# Shaping a minibinder for a bacterial CGNR zinc finger protein

Target, a bacterial zinc finger CGNR domain-containing protein: MAGNTALDLVNTLDNRFHEGGPDELLESYDDLLRFVQQAGLLTAAQVRRLRRQTGAEAERRRALDQVKELREAVAGVAYALLDAEELPIHGIATLQEYFHRANAARRLTDDGKRLVWSWPEGEKLSAPLWLLTREGEKLLLSEQVNRLRFCASDTCRWLFLDTSKNQTRRWCDMKICGNRMKARRYQARLAGE

Starting binder, 63 residues: MDFLEMWRVSEGEEFYLFMQFKRLHSLNPDDGTPEAFAALLDPEEAAAFERFMARYREARARQ

Modelled complex:
């Protein structure tokens, strides 16, 4: 994992810049539920309760479309930061609207130990949207944005956070992209001798 | 290979194995096979990926 849920969300539109892509992984609301469960934002029980709601297909489709809108706004700002370009005005406005709406939708609840903000997880079909909005806010309004990188592989460009000590990580995954690029460089040196 | 069906049969943390395999395949479709991906993993990860692939293949066969 990239170690950051907002970046994992961006990567659900996979191969964004590849000629053979992009590949949309979030085709249905159930795909969104699987994503947020695997990210630890919802429990299996909460996902089951949301899955069992009947007569709500329009609401599910709306929530899914809004997650995709949020995702593209996060992606647009993140890539603009990396390319040292002006931040996209429409992307910023979209983020601001979602941050505002998430704050309006949250409720104080008791988790058995203390008060917490919640988006009635397991009750509201929009809860995944607000939880992911919070993850995007945490990333983009933090010093972690200074560690944003894209993979050095010519064909990858996945976003990741460089958590290495000296900010020297160049590949999103050392086993896949890093070792392949190191092997290419080694073979090129041997050929150049 | 149906990557959406593959993800849909994944369990727990298999999301990372799925995304990593999909990326290997996208970078080199002809050589980016399940076997080539498993060879890049340590033994525990490779065994987990093989169990994941077995569930995917079983799900496809049940069509």
């Amino acid at each position: 994992m990239a170690g950051n849920t907002a970046l994992d969300l961006v990567n659900t539109l996979d191969n964004r810049f590849h000629e053979g892509g992009p590949d949309e992984l979030l085709e249905s609301y159930d795909d969104l539920l699987r994503f947020v469960q695997q990210a630890g934002l919802l429990t299996a029980a909460q996902v089951r309760r949301l899955r069992r709601q009947t007569g709500a297909e329009a609401e599910r489709r709306r929530a899914l479309d809004q997650v995709k809108e949020l995702r593209e706004a996060v992606a647009g700002v993140a890539y603009a930061l990396l390319d040292a370009e002006e931040l996209p005005i429409h992307g910023i406005a979209t983020l601001q609207e979602y941050f505002h709406r998430a704050n309006a939708a949250r409720r104080l609840t008791d988790d058995g130990k203390r008060l917490v903000w919640s988006w009635p997880e397991g009750e509201k079909l929009s809860a995944p949207l607000w939880l992911l909005t919070r993850e995007g806010e945490k990333l983009l309004l933090s010093e972690q944005v200074n560690r944003l990188r894209f993979c050095a592989s010519d064909t990858c460009r996945w976003l990741f956070l460089d958590t290495s000590k000296n900010q020297t990580r160049r590949w999103c995954d050392m086993k896949i992209c890093g070792n392949r690029m190191k092997a290419r460089r080694y073979q090129a040196r041997l050929a150049g001798e | 290979m149906d990557f959406l069906e593959m993800w849909r049969v994944s369990e727990g943390e298999e999301f990372y194995l799925f995304m990593q395999f999909k990326r290997l395949h996208s970078l080199n479709p002809d050589d980016g096979t399940p076997e080539a991906f498993a060879a890049l993993l340590d033994p525990e990860e490779a065994a987990a990926f093989e169990r994941f692939m077995a569930r995917y293949r079983e799900a496809r066969a049940r069509q």

The binder's first helix lies against target Leu25, Glu27, Asp31, Arg34 and Phe35. Its second helix runs past target Asp14 and Trp158 toward Asp173 and Ile176.

Every structure and outcome here is computed, not measured. Each candidate is made from the current lead, the best design so far, and compared with it.

## 1. Arg8Ile and Leu27Met

Q: If the Arg8Ile, Leu27Met variant were made, would it lose grip on the target?

A: Yes, its grip is predicted to loosen, and the starting design stays. Binder Arg8, in helix 1, forms salt bridges with target Glu27 and Asp31, while binder Leu27 only grazes the surface around target Ile176. The candidate cannot be placed reliably. Lost charge is a plausible cause, but the two substitutions cannot be judged separately.

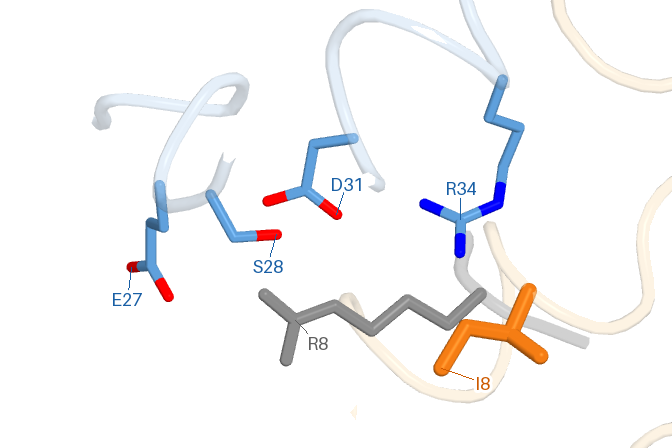
Arg8Ile is shown with the old side chain gray, the new one orange, and target Glu27, Ser28, Asp31 and Arg34 blue. Dashes in these pictures mark polar contacts in a single prediction; the discussion ignores those that don't recur across predictions.

## 2. Leu24Phe and Asp31Ala

Q: Is the interaction likely to be reinforced by Leu24Phe and Asp31Ala?

A: Yes, it is predicted to be reinforced, and both are carried forward. In binder helix 2, Leu24 rests on target Ile176, whereas Phe24 reaches target Ala183. The binder's loop residue Asp31 has no lasting partner, but Ala31 meets target Arg184 and Gln187. Binder Arg23 also gains a salt bridge to target Asp14 and a hydrogen bond to Asn15. Broader packing may explain the gain, though neither substitution can take sole credit.

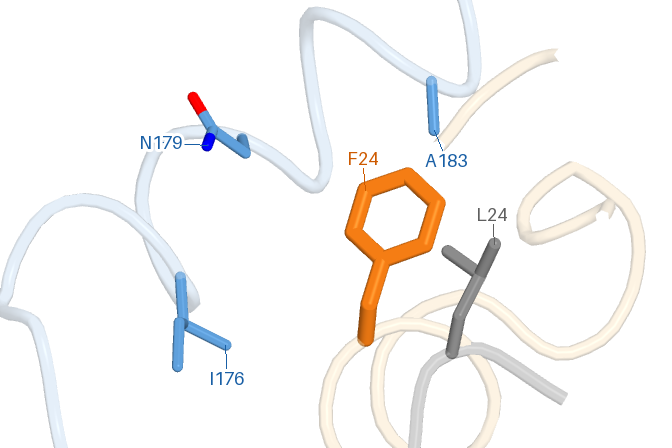
Leu24Phe is shown with target Ile176, Asn179 and Ala183.

## 3. Arg8Leu

Q: Does Arg8Leu weaken or strengthen binding?

A: It greatly weakens predicted binding and is dropped. The salt bridges to target Glu27 and Asp31 disappear, and the binder shifts, setting the leucine against target Met1, Arg34, Phe35 and Gln38. Binder Ser10 loses its hydrogen bond to target Gln38. A nonpolar side chain seems unable to hold helix 1 beside the acidic patch.

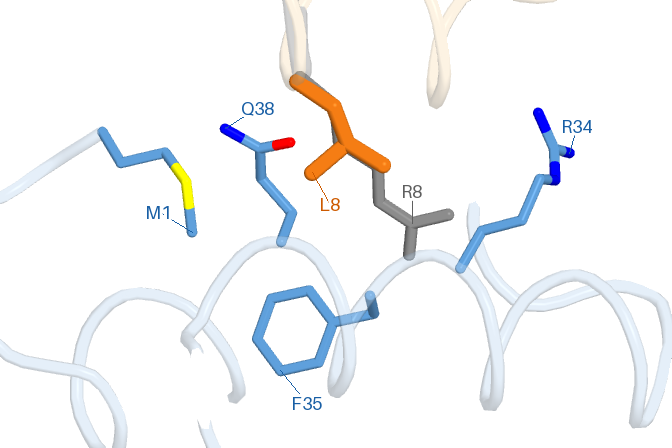
Arg8Leu is shown with target Met1, Arg34, Phe35 and Gln38, the old binder overlaid on the new pose.

## 4. Phe24Pro

Q: What's the binding verdict on Phe24Pro?

A: Unfavorable: much weaker predicted binding, so Phe24 stays. The phenylalanine lies against target Ala183, while the proline variant has no dependable bound structure. Proline lacks the backbone hydrogen that a helix uses for bonding, so it probably distorts helix 2, which supplies much of the interface.

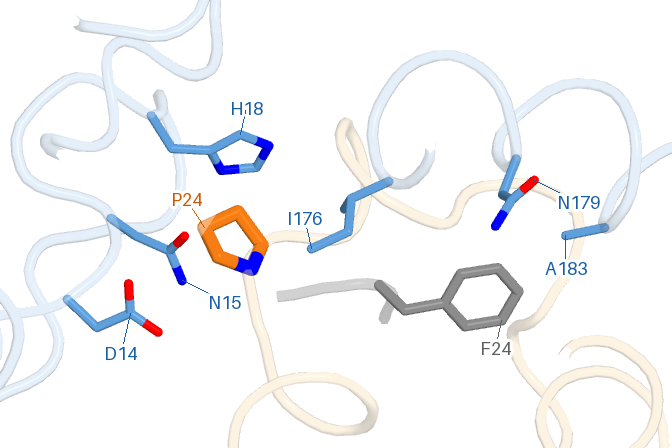
Phe24Pro is overlaid on the earlier design's pose, with target residues including Ile176, Asn179 and Ala183.

## 5. Arg23Asn

Q: If the Arg23Asn variant were made, would it lose grip?

A: No, its predicted grip stays about the same, and the current lead stands. Binder Arg23, in helix 2, bonds with target Asp14 and Asn15 and leans on Cys156, Trp158 and Ile176. Asparagine keeps only the Trp158 contact, while binder Tyr16 gains a hydrogen bond to target Asp8. Either that compensates, or the arginine's bonds matter less than they appear to.

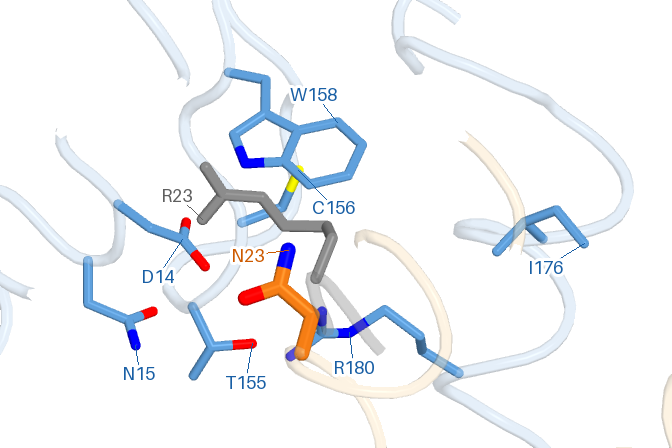
Arg23Asn is shown with target residues including Asp14, Asn15, Cys156 and Trp158.

## 6. Trp7Tyr and Arg23Tyr

Q: Are Trp7Tyr and Arg23Tyr likely to reinforce the interaction?

A: No, they are predicted to undermine it severely, and neither is kept. Binder Trp7, in helix 1, spreads across target Leu25, Leu26, Asp31, Arg34 and Phe35 and hydrogen bonds to Gln38. Tyrosine may cover that surface poorly, and a rigid ring may not fit where binder Arg23 reaches target Asp14. With two changes and no trustworthy placement, the cause remains open.

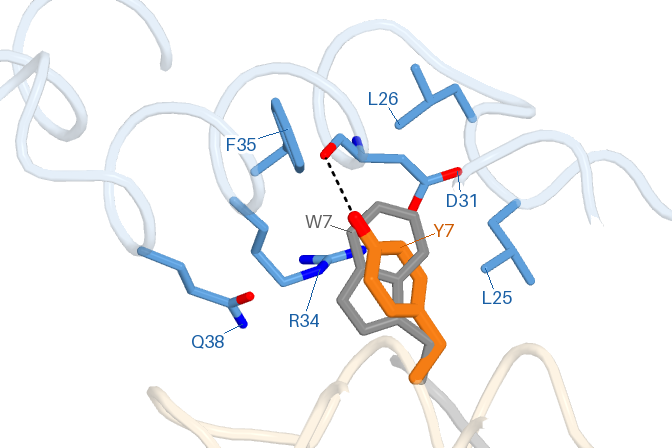
Trp7Tyr is shown with target Leu25, Leu26, Asp31, Arg34, Phe35 and Gln38.

## 7. Gln20Arg

Q: Does Gln20Arg weaken or strengthen binding?

A: It strengthens predicted binding and joins the current lead. Binder Gln20, in helix 2, has no stable target contact at this stage. Arginine forms a salt bridge with target Asp173 and touches Met1 and Ile176, while binder Tyr16 gains a hydrogen bond to target Asp8. A longer, positive side chain pairing with a nearby acid is the likely benefit.

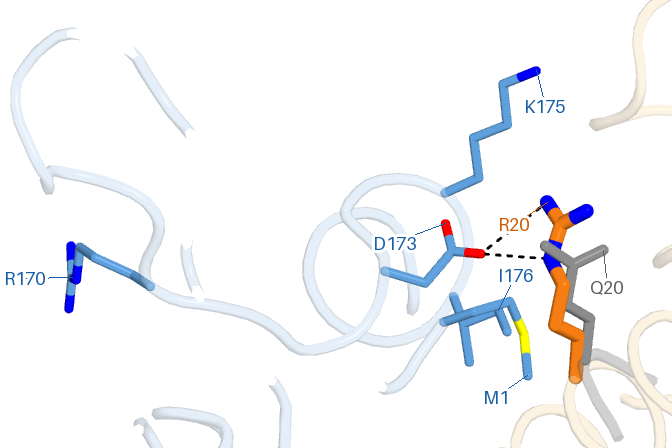
Gln20Arg is shown with target residues including Met1, Asp173 and Ile176.

## 8. Trp7Thr

Q: What's the binding verdict on Trp7Thr?

A: Unfavorable: far weaker computed binding, so Trp7 stays. The ring's broad contact with target Leu25, Phe35 and their neighbours gives way to just a backbone hydrogen bond with target Arg34. Binder Arg8 also loses its salt bridge to target Asp31. Threonine appears too small to cover this largely nonpolar patch.

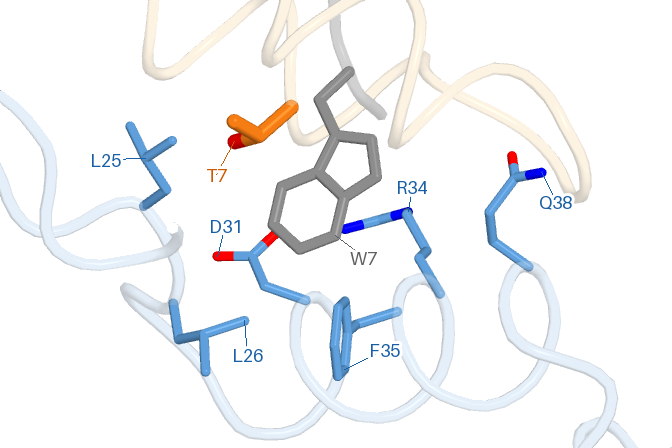
Trp7Thr is shown with target Leu25, Leu26, Asp31, Arg34, Phe35 and Gln38.

## 9. Arg8Lys

Q: Would an Arg8Lys variant lose grip on the target?

A: No, its modelled grip is about the same, and Arg8 is retained. Lysine still rests on target Arg34 but lacks the salt bridges to target Glu27 and Asp31. Set beside the leucine result, this suggests that positive charge near those acids matters more than the exact pairing.

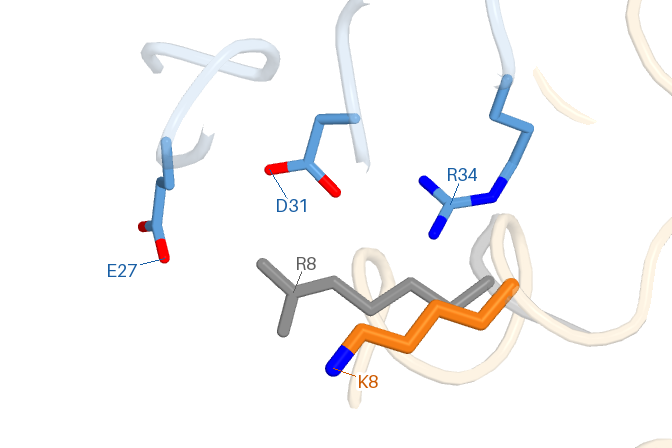
Arg8Lys is shown with target Glu27, Asp31 and Arg34.

## 10. Met19Arg

Q: Is the interaction likely to be reinforced by Met19Arg?

A: No, it is predicted to be undermined, so Met19 stays. This helix 2 methionine nestles among target Asn11, Leu25 and Trp158. Arginine keeps those neighbours and adds a hydrogen bond to the Asn11 backbone, but other contacts lapse, including that of binder Tyr16 with target Asp8. Placing a charge in a partly hydrophobic spot may cost more than the new bond returns.

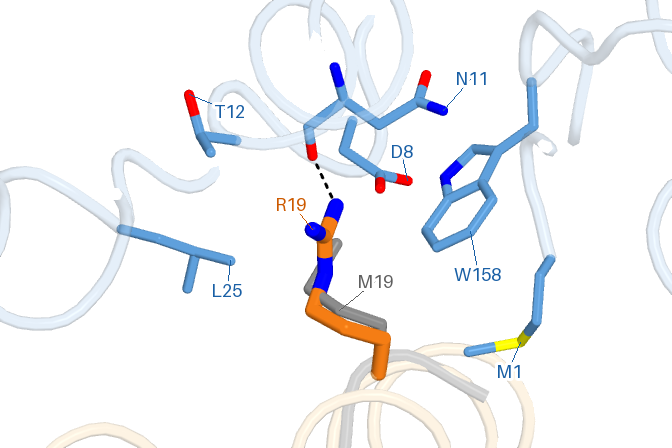
Met19Arg is shown with target residues including Asn11, Leu25 and Trp158.

## 11. Arg23Phe

Q: Does Arg23Phe weaken or strengthen binding?

A: It sharply weakens predicted binding and is discarded. The ring settles against target Thr155, Cys156, Ile176 and Cys177, giving up arginine's Asp14 salt bridge and Trp158 contact. Neighbouring binder residues Arg20, Lys22 and Phe24 also lose packing. Since asparagine is tolerated without the salt bridge, the likelier problem is a bulky ring unsettling the fit of helix 2.

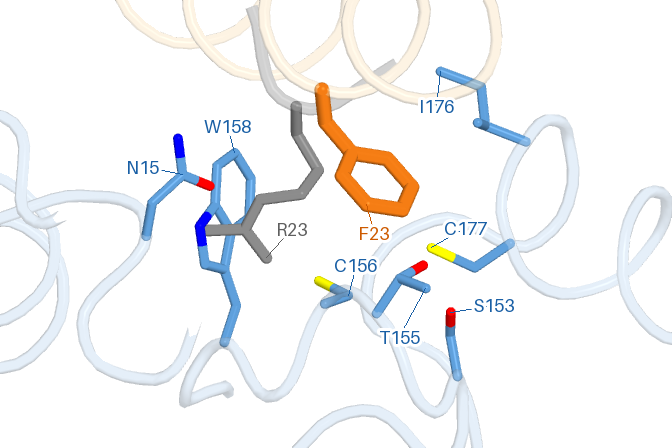
Arg23Phe is shown with target residues including Thr155, Cys156, Trp158, Ile176 and Cys177.

## 12. Glu35Leu

Q: What's the binding verdict on Glu35Leu?

A: Indifferent: no real change in predicted binding, and the current lead stands. Binder Glu35, in helix 3, merely brushes target Tyr186, and leucine finds no lasting partner. Some contacts elsewhere lapse, such as binder Ala31 with target Gln187, at no evident cost. The position seems peripheral.

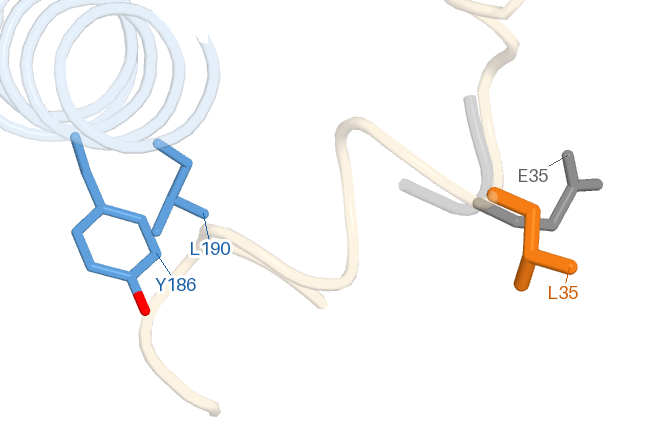
Glu35Leu is shown with target Tyr186 and Leu190.

## 13. Glu13Gly

Q: If the Glu13Gly variant were made, would it lose grip?

A: No, its grip is predicted to tighten, and it becomes the current lead. Binder Glu13, in the loop between helices 1 and 2, makes no consistent target contact, and glycine only skims target Gln38. Elsewhere, binder Trp7 gains a hydrogen bond to the target Leu25 backbone while shedding some packing, and binder Phe15 meets target Thr12. Contacts at position 13 do not explain the gain. Glycine's flexibility may let the flanking helices settle better.

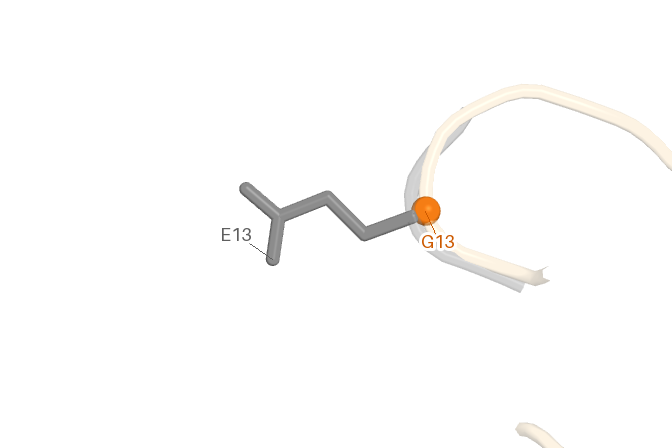
Glu13Gly is shown with no target residue close enough to draw.

## 14. Arg8Glu

Q: Is Arg8Glu likely to reinforce the interaction?

A: No, it is expected to undermine it, so Arg8 stays. Glutamate keeps contact with target Arg34 but loses the salt bridges to Glu27 and Asp31, and it brings a negative charge close to target Asp31. Repulsion probably contributes, in keeping with a preference for positive charge here.

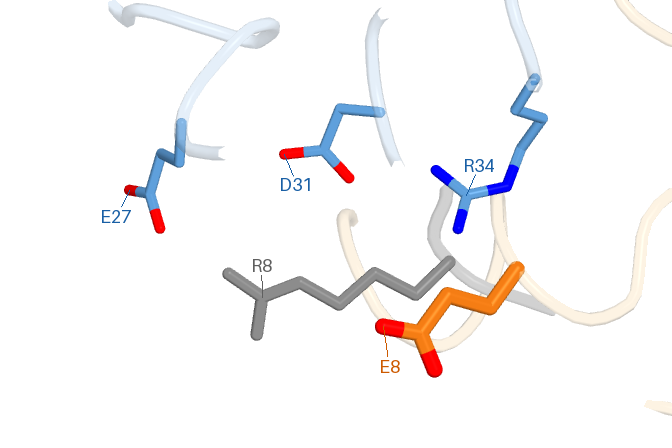
Arg8Glu is shown with target Glu27, Asp31 and Arg34.

## 15. Met19Gln and Phe24Tyr

Q: Do Met19Gln and Phe24Tyr weaken or strengthen binding?

A: They greatly weaken modelled binding, and neither is kept. Glutamine hydrogen bonds to the target Asn11 backbone and still touches Trp158, but loses methionine's packing against Asp14 and Leu25. Tyrosine rests on target Ile176, as binder Phe24 now does. Binder Arg23 loses its bonds to target Asp14 and Asn15. Poorer hydrophobic packing at position 19 would fit the Met19Arg result, but tyrosine's added hydroxyl could also be responsible.

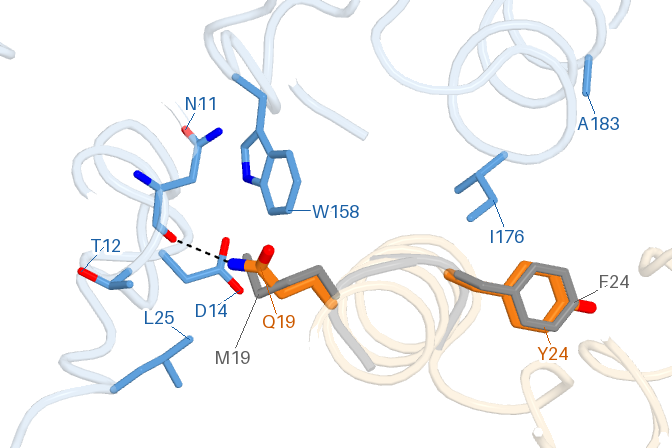
Met19Gln and Phe24Tyr are shown with target residues including Asn11, Leu25, Trp158 and Ile176.

## 16. Ala36Val

Q: What's the binding verdict on Ala36Val?

A: Unfavorable: weaker predicted binding, so Ala36 stays. This helix 3 alanine has no regular target partner, whereas valine reaches target Tyr186 and Gln187. The added contacts do not account for the decline. Valine's branched side chain suits helices less well and may also crowd this edge.

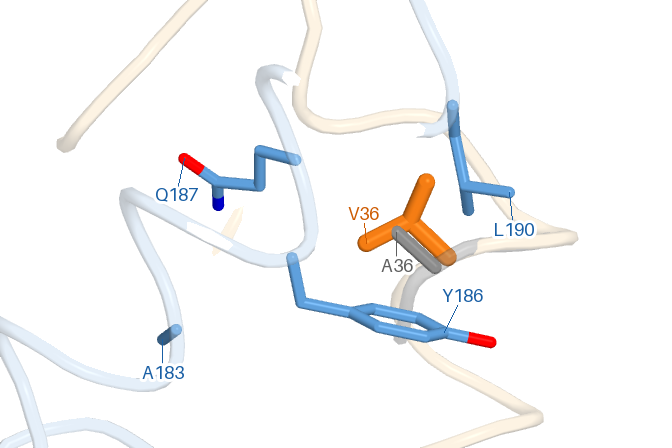
Ala36Val is shown with target Ala183, Tyr186, Gln187 and Leu190.

## The resulting design

The best design is candidate 13, which carries Glu13Gly, Gln20Arg, Leu24Phe and Asp31Ala. It is predicted to bind far better than the starting design, and its interface is modelled with confidence.

Final binder: MDFLEMWRVSEGGEFYLFMRFKRFHSLNPDAGTPEAFAALLDPEEAAAFERFMARYREARARQ

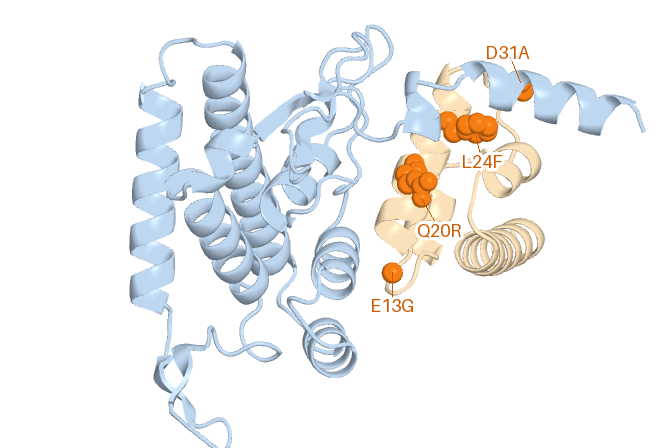
The whole final complex is shown with the target pale blue, the binder pale orange, and side chains that differ from the start as orange spheres.

## What this target wants from a binder

On binder helix 1, the predictions favor a broad tryptophan at position 7, covering target Leu25, Arg34 and Phe35. Position 8 does best with arginine or lysine, near target Glu27 and Asp31.

On helix 2, they favor a flexible, nonpolar methionine at 19 against target Leu25 and Trp158, and arginine at 20 to pair with target Asp173. Position 23 accepts arginine or asparagine. Binder Phe24, which ends up against target Ile176, and Ala31 are favored as a pair. Glycine at loop position 13 helps, apparently indirectly.

The predictions argue against shrinking binder position 7 to threonine, and against leucine or glutamate at 8, arginine at 19, phenylalanine at 23, proline at 24 and valine at 36. Several of these make new contacts and still fare worse, so an added contact is worth weighing against its effect on charge, helix shape and neighbouring residues.